Client: The target is a Pseudomonas protein of the plasmid stabilization system family. What is its binding site like?

Consultant: It spans helices and a strand, mixing hydrophobic side chains with acidic and other polar ones. All structures and binding effects here are computed predictions, not experimental measurements.

Client: The target sequence is: MPQIELSEKADSDLEAIHEHYAGLMGHQRADEVVSTILESIEQLATFTGMGRPSQAPDVRELVLTRYPFLVSYVVRSQVVFIVRVLHERNERLNTPKIPDQFS

The starting minibinder, our current lead, is: SRRRRYRAERFAYLAAYIVKGYLRRANARGGQADPQEEQEAAEAIGELYAGGSREDRRAIRRELRQLARQFREEPVVQALIERARRLMRQA

Here is the predicted structure of the unmutated complex.
Amino acid sequence: MPQIELSEKADSDLEAIHEHYAGLMGHQRADEVVSTILESIEQLATFTGMGRPSQAPDVRELVLTRYPFLVSYVVRSQVVFIVRVLHERNERLNTPKIPDQFS
Amino acid sequence: SRRRRYRAERFAYLAAYIVKGYLRRANARGGQADPQEEQEAAEAIGELYAGGSREDRRAIRRELRQLARQFREEPVVQALIERARRLMRQA
Repeated sequence: MPQIELSEKADSDLEAIHEHYAGLMGHQRADEVVSTILESIEQLATFTGMGRPSQAPDVRELVLTRYPFLVSYVVRSQVVFIVRVLHERNERLNTPKIPDQFS
Repeated sequence: SRRRRYRAERFAYLAAYIVKGYLRRANARGGQADPQEEQEAAEAIGELYAGGSREDRRAIRRELRQLARQFREEPVVQALIERARRLMRQA
């Protein structure tokens, strides 16, 4: 069964997302949002192909429906490597990404 | 097996984000503690702990130990972790 590993950038993305929601809605909501993202990432260990191909040939994207986040990842041998956790596309086109806003 | 380990690390990640977020906000205030934020952060960690399995609780304890060492020179982190540990002992 493949191992899930977070890149330093993906970890920083999640930290920034947590801080954003903690500031807006309190720690409980921030925990819920980030836990939901992490739970979706966990499913990639079982269903490595559930995301879609991205513009980069080796990189796949899991689009979350409960919260407006996109998880980019690479599947290598026995590792699902999480590259980034980014806010939904229309926010990136018009406004700074959540991680950029908090970094 | 990997799934169980990742789940236990999930709660450790959340605890770390709470601590690091508090430190970041304290640094924005010139390094000053905020008693209300400290209590809220400690309670959030305590709630994760209380709701966790045996493995989850072990992962949280391990993560707080690592953070205390990493941020040994940060009094606001030490105070937060100490308060969180007290709440965890009550759970």

What comes of phenylalanine in place of Arg24 and lysine in place of Arg25, in the binder's first helix?

Consultant: Arg24 forms a salt bridge with target Glu19, while Arg25 only grazes Glu19 and His27. The variant is far less likely to bind, by the model, and has no reliable pose. Losing the bridge may matter, but neither replacement is tested alone.

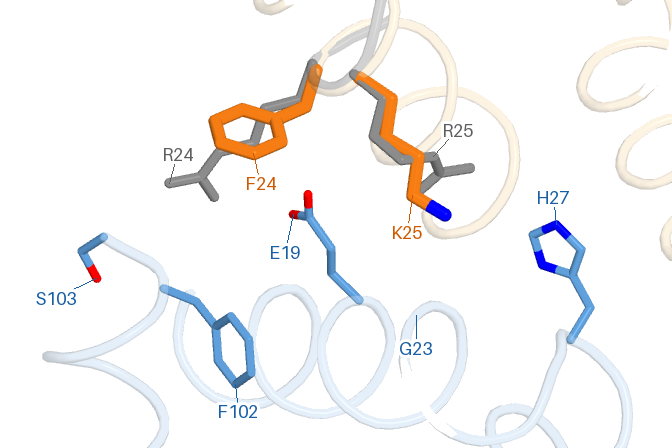
Phenylalanine (orange) in place of Arg24 (gray) and lysine (orange) in place of Arg25 (gray), overlaid on the earlier pose near target Glu19 and His27 (blue). Only one of the repeated predictions is pictured each time, with dashes for its possible hydrogen bonds; the description keeps to bonds found in a majority of the models.

Client: And glutamine in place of Tyr6, in a binder loop?

Consultant: Tyr6 rests against target Ile4, Leu38 and Glu42 and hydrogen-bonds to the Leu38 backbone. Predicted binding becomes much less likely, with no dependable placement. Glutamine is probably too polar for this partly hydrophobic patch.

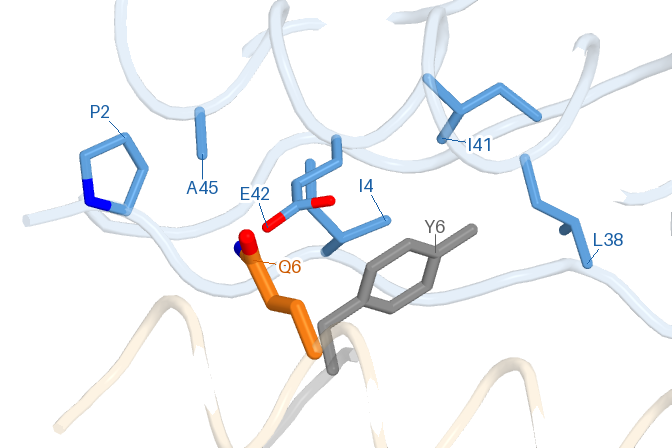
Glutamine in place of Tyr6, overlaid on the earlier pose near target Ile4, Leu38 and Glu42.

Client: What about arginine in place of Leu14, in the first helix?

Consultant: Leu14 sits against target Val34. The model finds this variant far less likely to bind and cannot place it confidently. A long, charged side chain presumably fits poorly against valine.

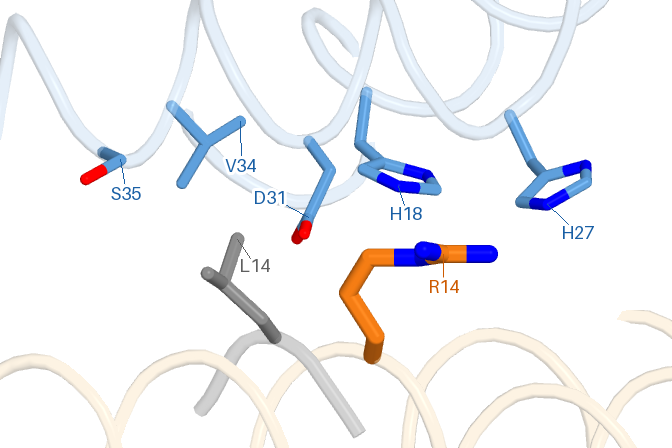
Arginine in place of Leu14, near target Asp31, Val34 and Ser35.

Client: How about methionine in place of Arg10, with arginine in place of Ala41?

Consultant: Arg10, in the first helix, hydrogen-bonds to target Ser35 and leans on Leu38; Ala41, in the second, has no consistent contact. The pair is much less likely to bind, by the model. No trustworthy pose emerges, and either replacement could be responsible.

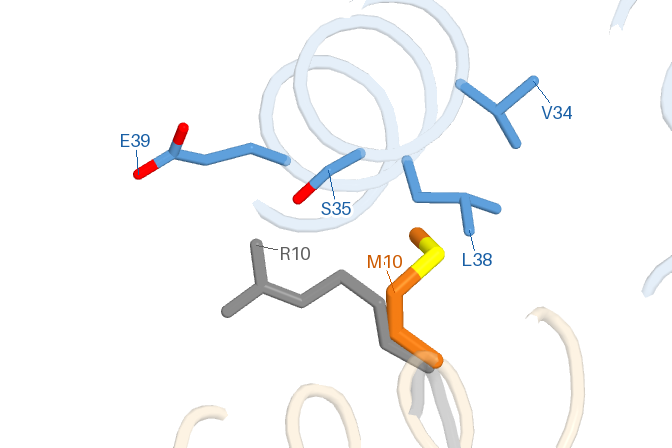
Methionine in place of Arg10, overlaid on the earlier pose near target Ser35 and Leu38.

Client: What does glutamine in place of Glu40 do?

Consultant: This second-helix residue only brushes target His27. Predicted binding is about as likely as before, so the starting design remains the current lead. Glutamine is equally peripheral, which may explain the indifference, although binder Tyr17 stops packing against target Asp11.

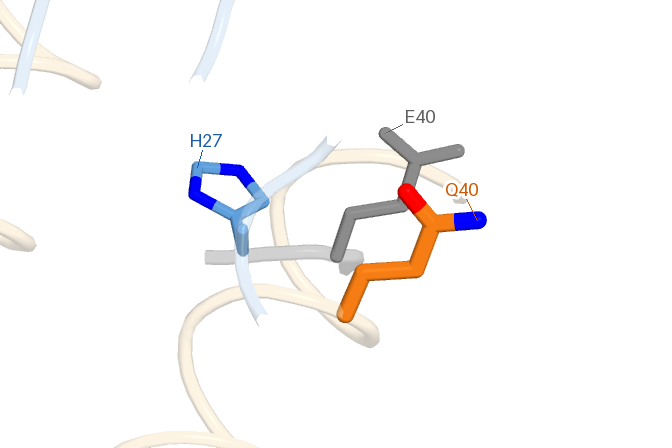
Glutamine in place of Glu40, near target His27.

Client: And isoleucine in place of Tyr17, in the first helix?

Consultant: Tyr17 hydrogen-bonds to target Asp11 and contacts Asp11, Leu14, Glu15, His18 and Val34. The variant is more likely to bind, by the model, and becomes the current lead. Ile17 touches just target Leu14 and His18, and the pose shifts. Binder Tyr13 now bonds to target Asp11 and meets Leu14, and binder Arg3 reaches target Phe81, while binder Lys20 and Ala44 lose contacts. The smaller side chain may let Tyr13 settle in.

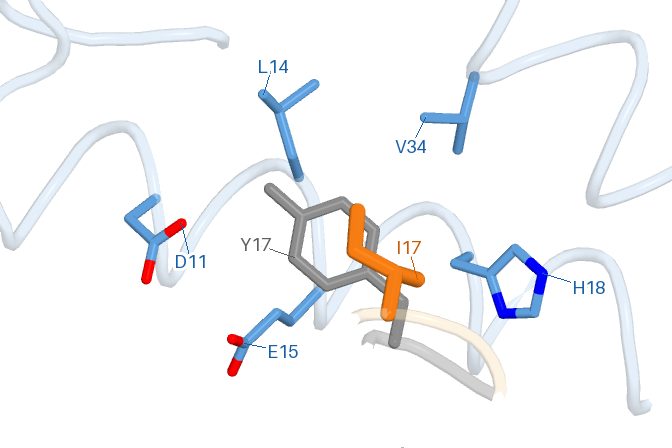
Isoleucine in place of Tyr17, near target Asp11, Leu14 and His18.

Client: What about leucine in place of Tyr6?

Consultant: Tyr6 now lies against target Ile4 and Leu38, hydrogen-bonding to both backbones. The modelled likelihood of binding is essentially unchanged, so tyrosine stays. Leucine contacts target Ile4, Leu38 and Ile41 without those bonds. Binder Arg5 and Arg10 gain hydrogen bonds to target Gln3 and Ser35, while the Phe81 contact goes. Given the glutamine result, hydrophobic character seems to be what counts here.

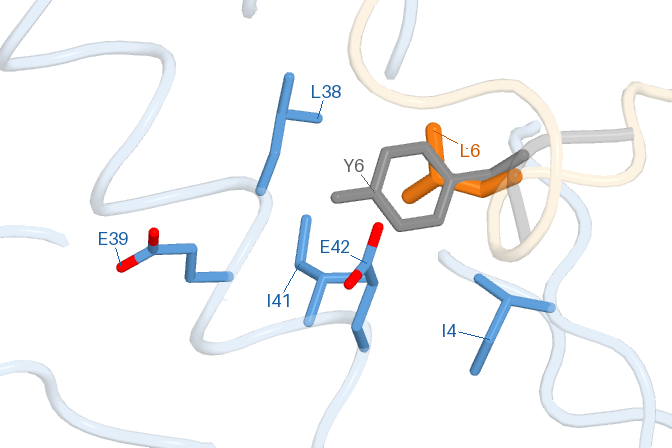
Leucine in place of Tyr6, near target Ile4, Leu38 and Ile41.

Client: How does tyrosine in place of Arg4 fare, in the binder's strand?

Consultant: Arg4 only skims target Ile4, Glu5 and Leu6. This step makes binding more likely in the model and gives us a new current lead. The pose shifts: Tyr4 pairs backbones with target Ile4, lies against Ile4, Leu38 and Glu42, and hydrogen-bonds to Glu42. Binder Arg2 pairs with target Leu6, while binder Tyr6 gives up its packing against Ile4. Strand pairing and the ring's coverage plausibly both help.

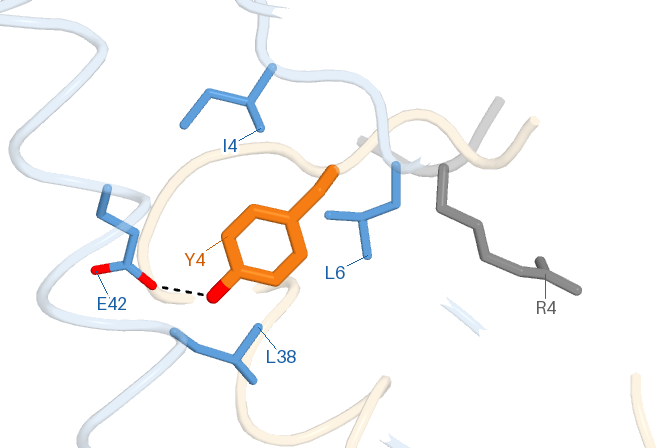
Tyrosine in place of Arg4, with the old binder overlaid on the new pose near target Ile4, Leu38 and Glu42.

Client: And glutamine in place of Ser1, at the binder's tip?

Consultant: Ser1 lightly touches target Glu5 through Glu8, and Phe81. By the model, the variant is less likely to bind. Gln1 only grazes Glu8, and binder Arg2 and Tyr4 lose their backbone bonds to the target. Disturbed strand pairing may be the cost.

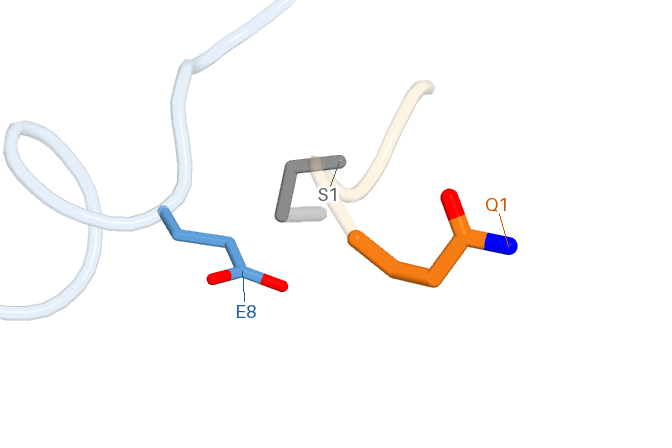
Glutamine in place of Ser1, with the old binder overlaid on the new pose near target Glu8.

Client: What happens with serine in place of Tyr13, in the first helix?

Consultant: Tyr13 contacts target Leu6, Asp11, Leu14 and Leu38, and hydrogen-bonds to Asp11. Binding is predicted to be far less likely. Serine scarcely reaches Leu38, and a new salt bridge from binder Arg3 to target Glu5 does not compensate. Removing the ring probably leaves the leucines poorly covered.

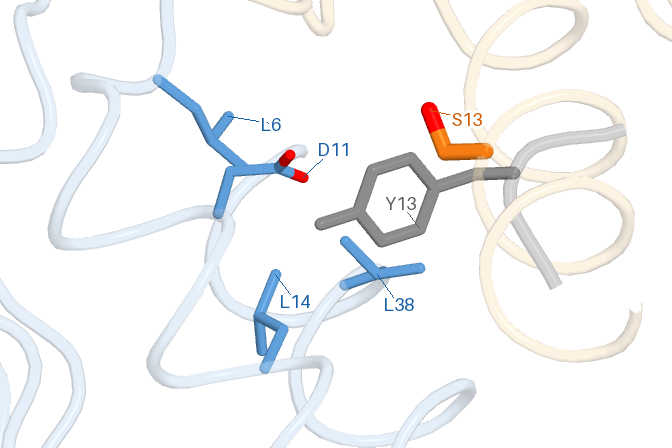
Serine in place of Tyr13, near target Leu6, Asp11, Leu14 and Leu38.

Client: And asparagine in place of Arg10?

Consultant: Arg10 now lies along target Ser35, Leu38 and Glu39, forming salt bridges with Glu39 and Glu42. The model rates this variant less likely to bind. Asparagine keeps only Leu38, and binder Tyr4 loses its bond to Glu42. A short, neutral side chain seems unable to engage the glutamates.

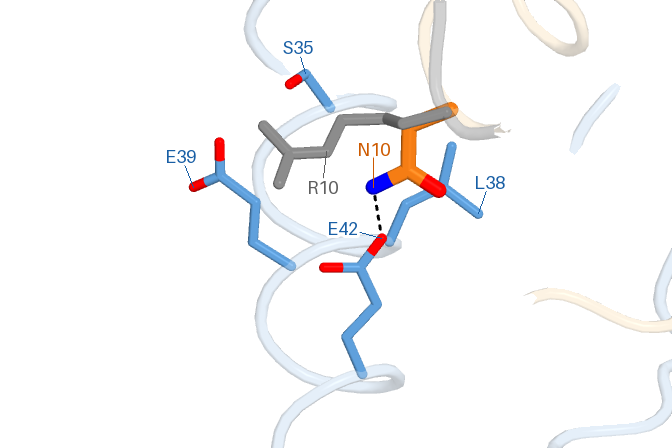
Asparagine in place of Arg10, near target Leu38, Glu39 and Glu42.

Client: What about lysine in place of Arg10, facing those same residues?

Consultant: It is also less likely to bind, by the model. Lysine keeps both salt bridges but loses target Ser35, while binder Arg3 and Tyr4 lose packing against target Gln3 and Leu38. Charge alone appears insufficient; arginine's reach and broad tip may matter.

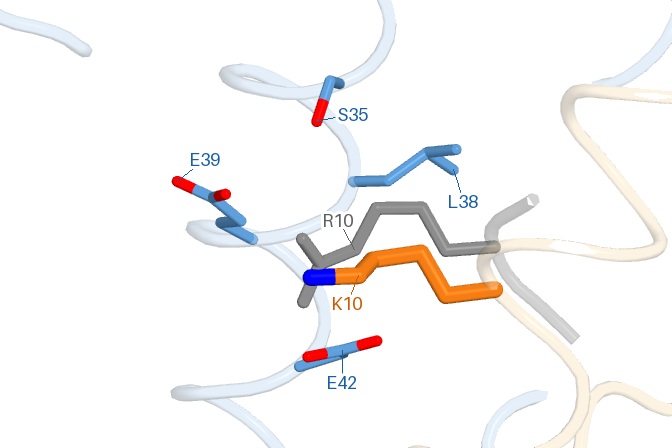
Lysine in place of Arg10, near target Ser35, Glu39 and Glu42.

Client: How about methionine in place of Tyr13, with threonine in place of Ala44?

Consultant: Tyr13 covers the target's leucines and bonds to Asp11; Ala44, in the second helix, touches target His27. Together the replacements make predicted binding less likely. Methionine keeps target Leu6 and Leu38 but loses Leu14 and Asp11, while threonine hydrogen-bonds to target Asp31. Methionine may only partly substitute for the ring, though the two effects cannot be separated.

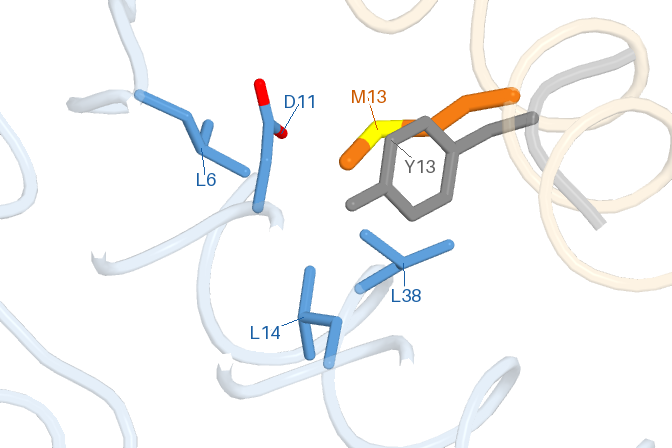
Methionine in place of Tyr13, near target Leu6, Asp11, Leu14 and Leu38.

Client: And tyrosine in place of Ile18, in the first helix?

Consultant: Ile18 hardly reaches target His18 and Asp31. This variant is far more likely to bind, by the model, and becomes the current lead. Tyr18 hydrogen-bonds to both and nestles against them and His27, although binder Tyr13 loses its packing against target Asp11. The longer, hydroxyl-tipped side chain seems to fill an underused polar patch.

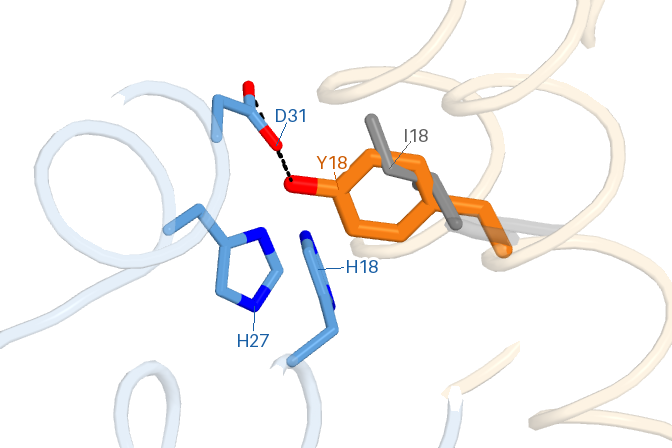
Tyrosine in place of Ile18, near target His18, His27 and Asp31.

Client: What about tyrosine in place of both Arg2 and Arg10?

Consultant: Arg2, in a loop, pairs backbones with target Leu6, and Arg10 bridges to Glu39 and Glu42. The model makes this design less likely to bind. Tyr2 loses the pairing, and Tyr10 trades salt bridges for hydrogen bonds to Glu42 and the Glu39 backbone. Either loss could outweigh a new bridge from binder Lys20 to target Asp11.

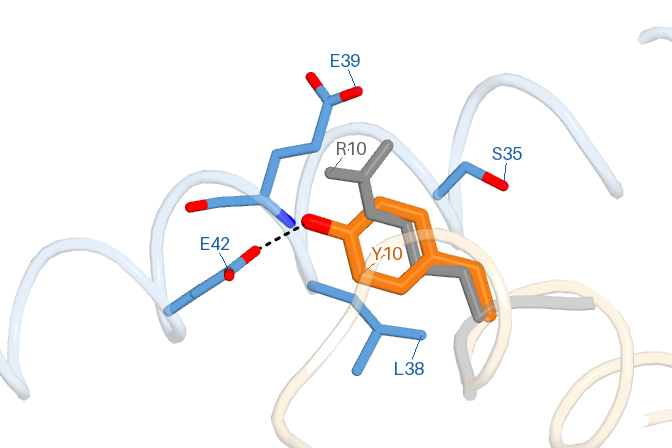
Tyrosine in place of Arg10, near target Ser35, Leu38, Glu39 and Glu42.

Client: And arginine in place of Tyr4, with leucine in place of Phe11?

Consultant: Tyr4 pairs with target Ile4 and contacts Leu38 and Glu42; Phe11, in the first helix, has no lasting target contact. The result is more likely to bind, by the model, and becomes the current lead. Arg4 pairs backbones with target Leu6 and forms a salt bridge with Asp11. Binder Tyr6 takes over the pairing with Ile4, and binder Arg2 lets go. This realignment may help, but Leu11, though also without steady contact, could act indirectly, so neither replacement earns sole credit.

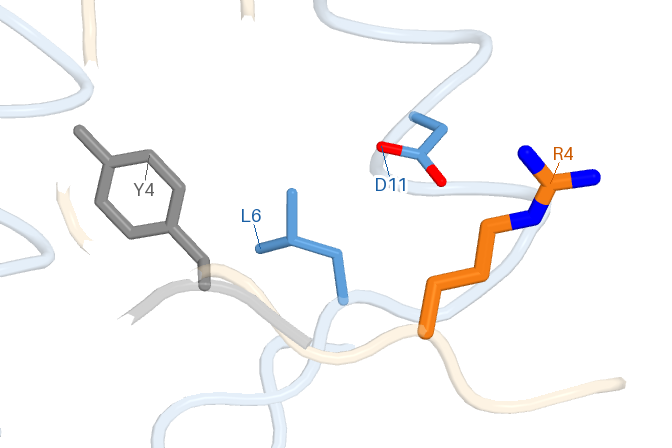
Arginine in place of Tyr4, with the old binder overlaid on the new pose near target Leu6 and Asp11.

Client: Which design is best overall?

Consultant: That one, with this sequence: SRRRRYRAERLAYLAAIYVKGYLRRANARGGQADPQEEQEAAEAIGELYAGGSREDRRAIRRELRQLARQFREEPVVQALIERARRLMRQA

It carries Leu11, Ile17 and Tyr18, with position 4 back to arginine. The model is confident in its interface and finds it far more likely to bind than the start.

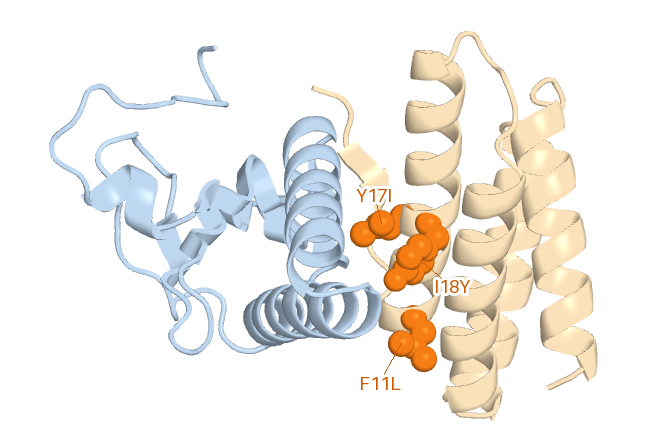
The whole final complex, with the target pale blue, the binder pale orange and side chains differing from the start as orange spheres.

Client: So what does this target want from a binder?

Consultant: The predictions favor a binder strand paired with the backbone of target Ile4 and Leu6, and tyrosine or leucine at binder position 6. The preference at position 4 appears to depend on the surrounding design.

Along the binder's first helix, they favor arginine at 10 beside target Glu39 and Glu42, and tyrosine at 13 covering the leucines and bonding to Asp11. Aliphatic side chains suit 14 and 17, and tyrosine at 18 reaches target His18 and Asp31. Binder Lys20 and Arg24 add salt bridges to target Glu15.

They disfavor glutamine at 1 or 6, a small side chain at 13, arginine at 14, and giving up arginine at 10, even for lysine.